Tuning a nanobody against a bacterial acyl-CoA thioesterase

The target was an acyl-CoA thioesterase from Bacteroidota, possibly just one domain of the protein. Enzymes of this kind hydrolyze acyl-CoA thioesters.

Target sequence: MLDFTTTLRVRYSEVDPSGFVYNGHYATFYEVGRTAAIKQMGLSYKEVEERGVVMPLIYQNMRFYSPAFYDDLLTIKVIIKEIPKARITFFYEIYNEAGKKINTGENALAFIDKETYRPLRAPAWFVELFQKELDKRG

Starting nanobody: QVKLEESGGGLVQAGGSLRLSCAASGRTDSLVFSGWFRQTPGKERELVAAIIWSNGLTHYADSVKGRFTISRDNAKSTVYLQMNSLKPEDTAVYYCAALEAETIRYYWGPGTQVTVSS

Predicted complex (target, then binder):
Amino acid sequence: MLDFTTTLRVRYSEVDPSGFVYNGHYATFYEVGRTAAIKQMGLSYKEVEERGVVMPLIYQNMRFYSPAFYDDLLTIKVIIKEIPKARITFFYEIYNEAGKKINTGENALAFIDKETYRPLRAPAWFVELFQKELDKRG
Amino acid sequence: QVKLEESGGGLVQAGGSLRLSCAASGRTDSLVFSGWFRQTPGKERELVAAIIWSNGLTHYADSVKGRFTISRDNAKSTVYLQMNSLKPEDTAVYYCAALEAETIRYYWGPGTQVTVSS
């Protein structure tokens, strides 16, 4: 099991007229966290695409416990529980500055050949990065 | 448990247009992307166009870019292929396909013939 954290500050464009972050923007917060997690393992999505793989989202679930507001500093925890096989699954926990868990989520991405659009298993070079990070922490 | 059915194929003269439709039924809320493949006798099915259900992003084979447009109607679980400026080399059986999220496998329609005469 690996976890990663990053932070983001809620921008004015992310707040709706009700005064807090519109629920749809949490999908963007997950993307920020996921991208940061992959980068911390030494890879970017651009590099994945350059190696001939696209990673479309399969599903996404969210739970909302408390609102976030303009200029809040949020901590995004991204958790990967298993070595990827046919998909990679991410779990998310978002905390406000008081340390309160305000949102949780889950999503998964497939591995698809960029030219044929046929499904793939997780590439060996991707799995190796994941295993190296596990070894560093263990 | 996804059923796909194509319609709109037929005979058309070079330079003409056709619009293919693919209606999906069954467990359509679990689709990752839908698309169109085509096949000529003796060759493997090749990708023509795909659209990702979650964000609407599209992908096209180089041979059809600028001439074909894939689109969707989420309410009807239907995907369309608008084929313009058709050429004789576009003659093929066109298959609707969908990638299902749970199994990461394609479901296929029975296919519809498109014939472009010179």

The site on the target took in the strand residue I58 and several loop stretches, including P56 and L57, A86 and R87, and the region from A110 to P119. Numbering runs sequentially along each chain, rather than by an antibody scheme. Each step made substitutions in the current lead, initially the starting nanobody, and was compared with it. All structures and binding effects here are computed, and only experiments could confirm them.

1. The nanobody received V to G at position 32 in CDR1, plus A to N at position 50 and H to V at position 59 in CDR2. V32 had rested on the target's P56 and I58, and the other two on its Y117. The combination was predicted to impair binding and was dropped. No reliable pose emerged, perhaps because glycine removed a hydrophobic contact while the surroundings of Y117 also changed.

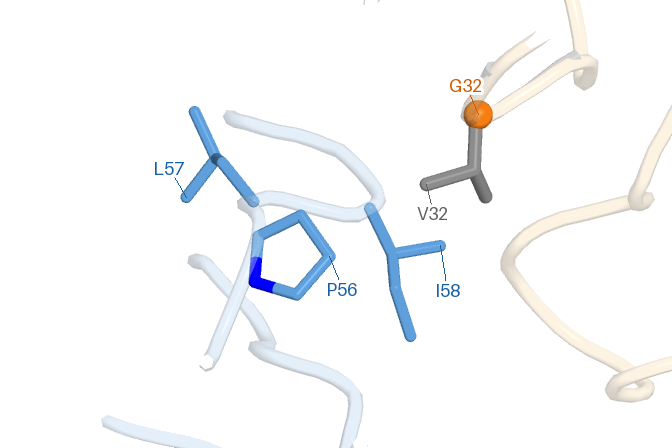
V to G at position 32 overlaid on the lead's pose, with the old side chain gray, the new residue orange and the target's P56, L57 and I58 blue. Here and below, any dashes link polar atoms that lie close in one sampled model; only those that persist from model to model count as bonds in the text.

2. This step paired V to I at position 32 with L to G at position 99 in CDR3. V32 had touched the target's P56 and I58, and L99 its P119. Binding was predicted to suffer, so the lead stayed. The variant could not be placed with confidence. Losing leucine's cover over the proline was a plausible cause, though neither substitution was tried alone.

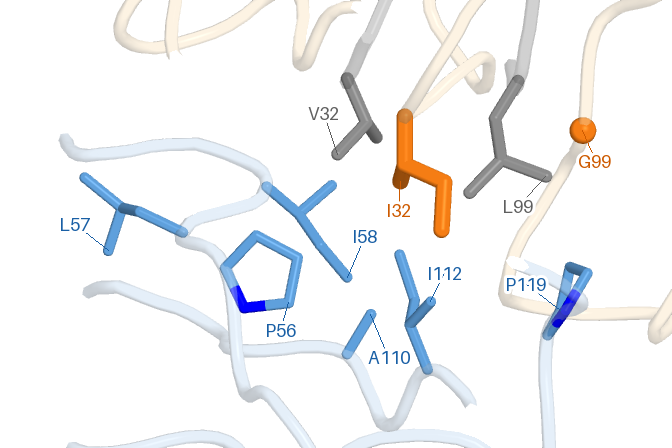
V to I at position 32 and L to G at position 99, near the target's P56, I58 and P119.

3. Next came F to D at position 33 in CDR1 and A to V at position 101 in CDR3. F33 had packed against the target's I112 and Y117, while A101 touched its I58 and made a backbone hydrogen bond to its R87. The pair was predicted to impair binding and was set aside. The pose became uncertain. A charge on a hydrophobic patch could have been costly, as could added bulk at 101.

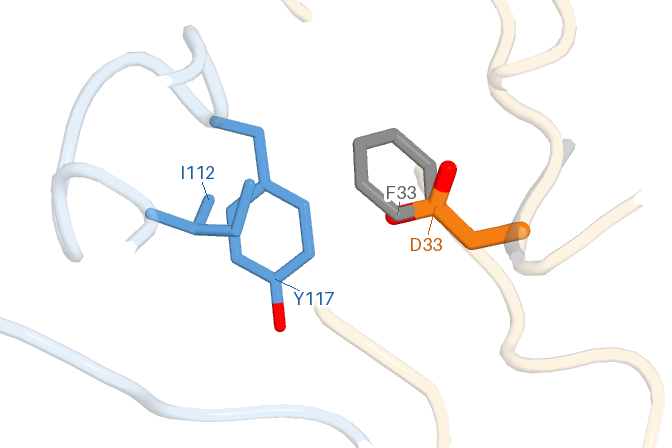
F to D at position 33 overlaid on the lead's pose, with the target's I112 and Y117.

4. In CDR2, I to G at position 52 and S to R at position 54 accompanied CDR3's I to S at position 104. I52 had grazed the target's P56 and Y117, S54 had brushed its L57, and I104 had packed on its I58. Predicted binding worsened, and the lead was unchanged. No dependable pose was found, possibly because removing both isoleucines stripped away too much nonpolar surface.

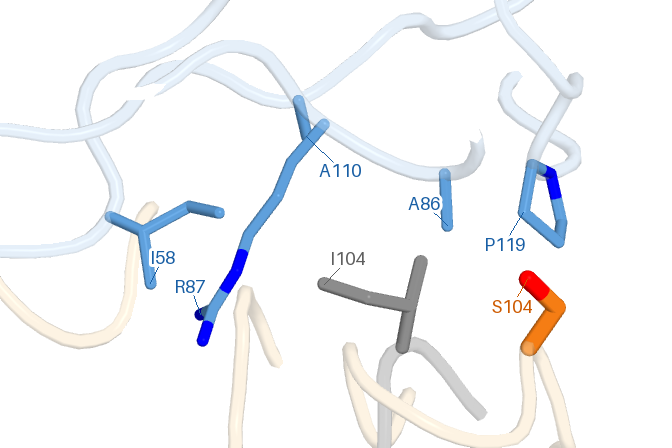
I to S at position 104, among the target's I58, A86, R87, A110 and P119.

5. The substitutions were H to W at position 59 and A to I at position 101. H59 had leaned on the target's Y117, and A101 had met its I58 and R87. Together they were predicted to impair binding, and neither was kept. The model settled on no clear arrangement. Both replacements were larger, so crowding was a reasonable guess.

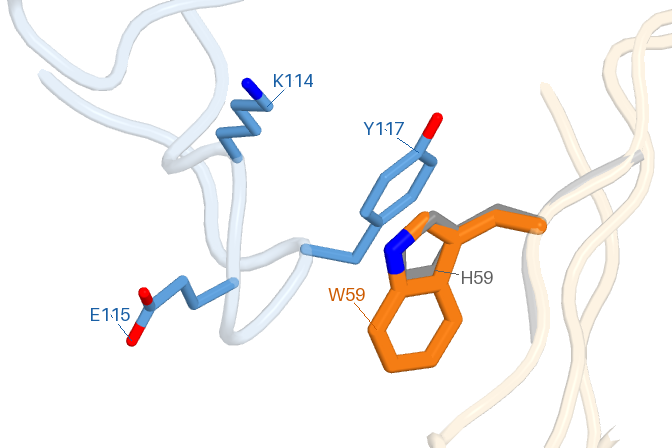
H to W at position 59 overlaid on the lead's pose, beside the target's K114, E115 and Y117.

6. E to K at position 102 reversed a charge in CDR3, where E102 had made a backbone hydrogen bond to the target's R87. It was predicted to leave binding about the same, and the lead stood. K102 only skimmed R87. Such tolerance beside an arginine suggested that the glutamate's charge had contributed little.

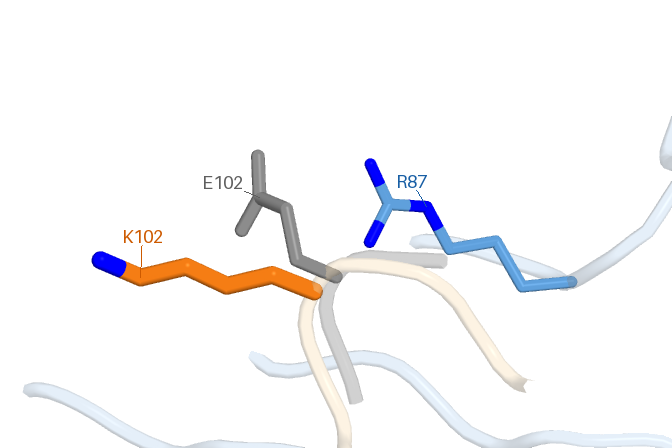
E to K at position 102, next to the target's R87.

7. This variant combined F to N at position 33, A to F at position 50 and Y to T at position 106 in CDR3. All three original residues had contacted the target's Y117. F33 also touched its I112, while Y106, which hydrogen-bonded to the Y117 backbone, lay against its R118 and P119. The set was predicted to impair binding and was discarded. Its pose was unresolved. Threonine was probably too short to replace tyrosine, although the other substitutions may have mattered as much.

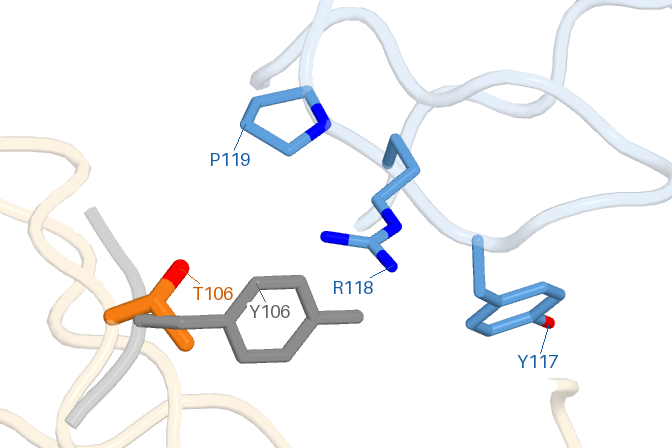
Y to T at position 106 overlaid on the lead's pose, with the target's Y117, R118 and P119.

8. E to K at position 102 returned alongside I to L at position 104. E102 had hydrogen-bonded to the target's R87, and I104 had sat on its I58. The pair was predicted to improve binding and became the current lead. L104 still packed on I58, K102 barely reached R87, and the nanobody's A101 lost its backbone bond to R87. Since lysine alone had been neutral, leucine's different branching likely helped, by itself or with the lysine. The contacts showed no obvious gain.

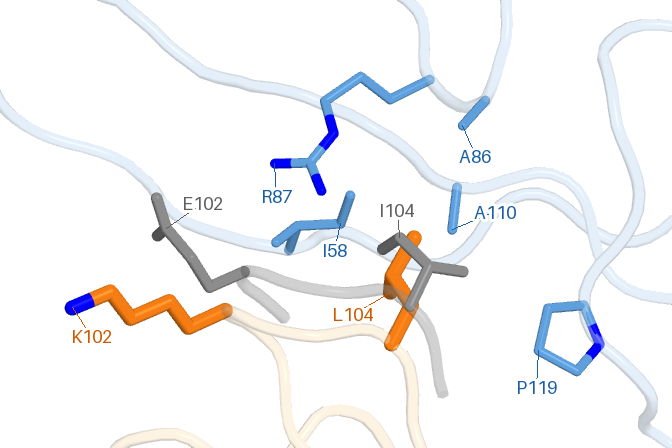
I to L at position 104 and E to K at position 102, near the target's I58, A86, R87 and A110.

9. V to M at position 32 and F to Q at position 33 were joined by A to W at position 50. In the current lead, V32 touched the target's P56, F33 its I112 and Y117, and A50 its Y117. These were predicted to impair binding severely, and none was adopted. No trustworthy pose remained. Tryptophan may have overfilled alanine's space, and glutamine may have been too polar for its neighbors.

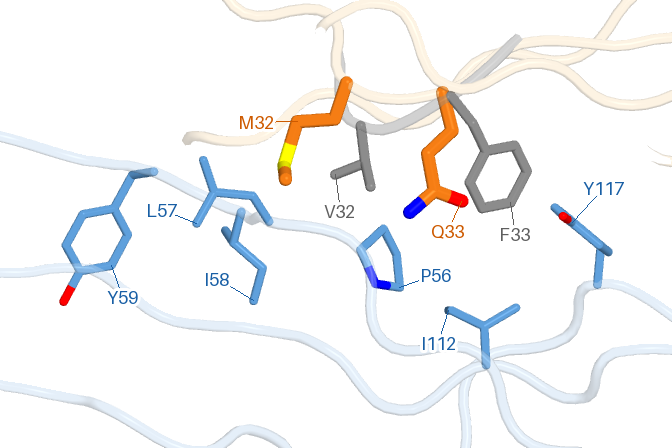
V to M at position 32 and F to Q at position 33 overlaid on the lead's pose, with target residues including P56, I58, I112 and Y117.

10. This step made F to V at position 33, K to L at position 102 and L to A at position 104. The old residues had, respectively, packed on the target's I112 and Y117, grazed its R87 and rested on its I58. Predicted binding hardly moved, so the lead was retained. V33 kept Y117 but lost I112, L102 just brushed R87, and A104 gave up I58 for a faint touch on P119. A gain at one position could have masked a loss at another.

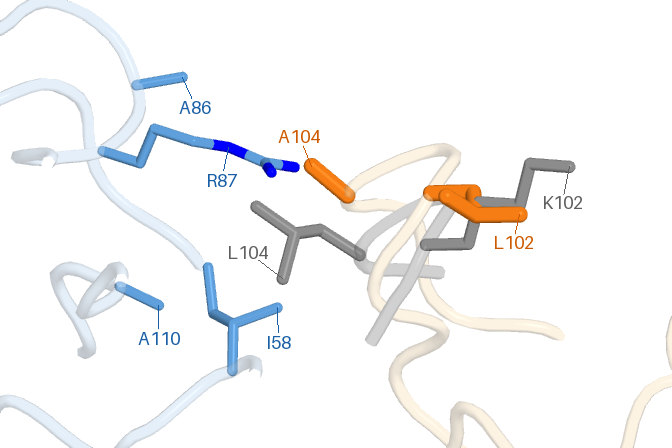
L to A at position 104 and K to L at position 102, with the target's I58, A86, R87 and A110.

11. F to L at position 33 was made alone, replacing the ring that had lain against the target's I112 and Y117. It was predicted to improve binding greatly and gave the new lead. L33 packed only on Y117, but the nanobody's framework residue L47 gained contact with the target's T116, and A101 recovered its backbone bond to R87. A smaller, still hydrophobic side chain probably let the surrounding surfaces settle together.

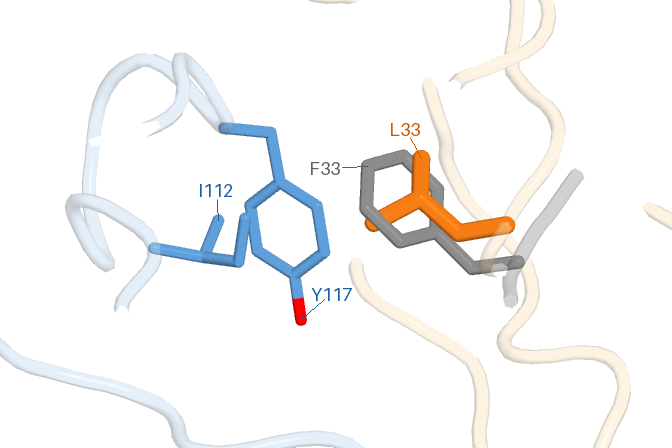
F to L at position 33, beside the target's I112 and Y117.

12. The nanobody took T to I at position 58 in CDR2, with A to G at position 101 and R to E at position 105 in CDR3. T58 and R105 had made no steady target contact, while A101 had its backbone bond to the target's R87. The trio was predicted to improve binding, and all were carried forward. G101 kept that bond, positions 58 and 105 still lacked steady contacts, and the nanobody's framework F37 now packed on the target's R118. Glycine may have eased the loop's fit, but no substitution could be credited individually.

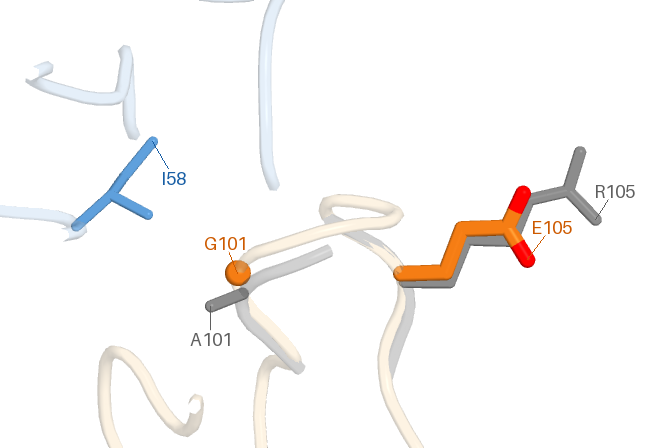
A to G at position 101 and R to E at position 105, with the target's I58.

13. L to M at position 104 altered a residue that by now nestled among the target's I58, A86, R87 and A110. The substitution was predicted to impair binding, so leucine stayed. M104 retained only I58 and A110. The nanobody also lost F37's contact with R118 and a backbone bond that K102 had formed to R87. Unbranched methionine apparently filled this hollow less well.

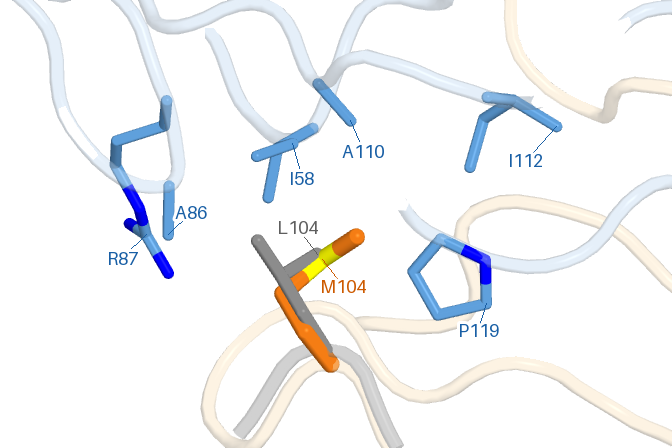
L to M at position 104, among target residues including I58, A86, R87 and A110.

14. L to R at position 33 was combined with L to M at position 104. L33 had packed on the target's Y117, and L104 on its I58, A86, R87 and A110. A large drop in binding was predicted, and the lead held. The variant had no convincing pose. Methionine alone had cost less, which suggested that a long, charged arginine at 33 added to the damage.

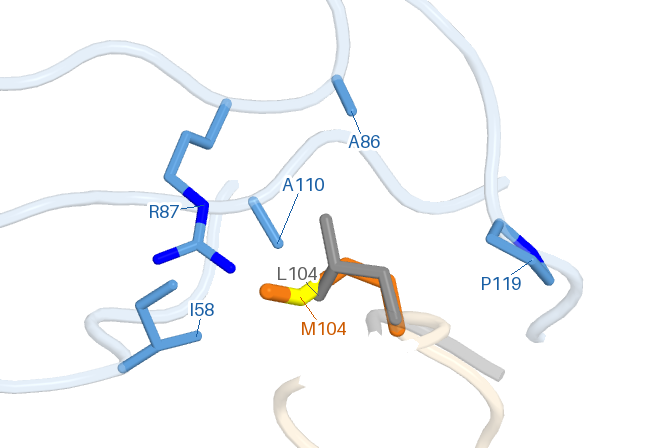
L to M at position 104, with the target's I58, A86, R87, A110 and P119.

15. G to L at position 101 added a side chain where glycine had offered a backbone bond to the target's R87. This was predicted to impair binding sharply and was not kept. L101 preserved the bond and even packed on the target's I58, so the contacts did not explain the loss. Leucine may have strained a loop better suited to a small residue.

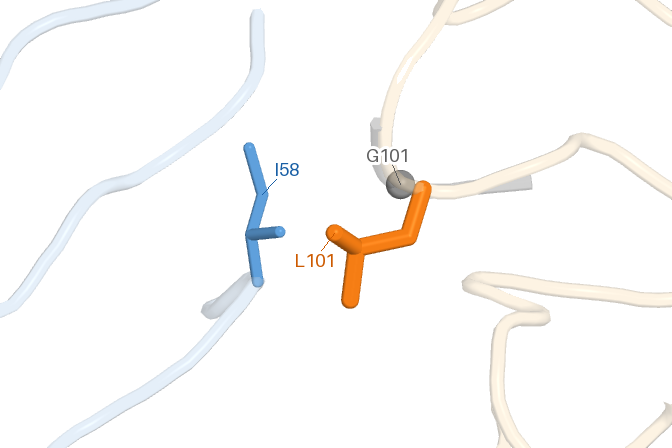
G to L at position 101, near the target's I58.

The best design overall came from step 12. It had a confidently modelled interface and was predicted to bind far better than the start, carrying L33, I58, G101, K102, L104 and E105 as its new residues.

Final nanobody: QVKLEESGGGLVQAGGSLRLSCAASGRTDSLVLSGWFRQTPGKERELVAAIIWSNGLIHYADSVKGRFTISRDNAKSTVYLQMNSLKPEDTAVYYCAALEGKTLEYYWGPGTQVTVSS

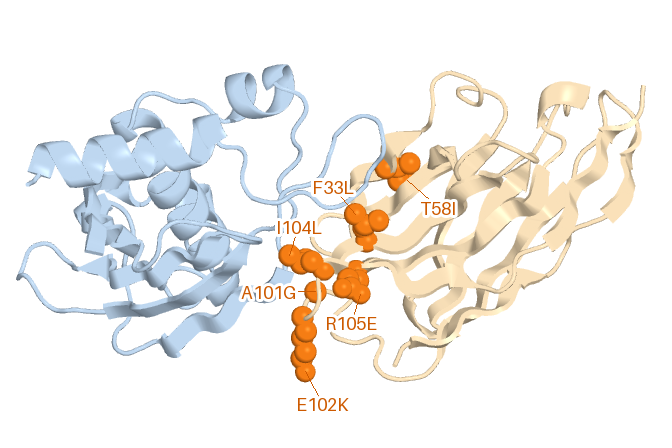
The final complex, with the target pale blue, the nanobody pale orange and the side chains that differ from the start shown as orange spheres.

For this target, the predictions favored close hydrophobic packing around two areas. The first was the target's T116 to P119 stretch. Its Y117 was surrounded by the nanobody's L33, L47, A50 and H59, its R118 met framework F37 and W108, and its P119 met L99. The nanobody's Y106 combined packing on this stretch with a hydrogen bond to its backbone. Leucine at 33 gave the clearest isolated gain.

The second area lay around the target's P56, I58 and R87. Here the predictions favored a branched leucine at nanobody position 104 and a small residue at 101, with V32, I52 and S54 covering the target's P56 to I58 segment. Positions 101 and 102 held R87 through backbone bonds, and the charge at 102 seemed to matter little.

The predictions argued most directly against bulk at 101 and methionine at 104. Polar or charged residues at 33, large ones at 50 or 59, and smaller ones at 99 or 106 also appeared only in variants with weaker predicted binding, though always alongside other substitutions.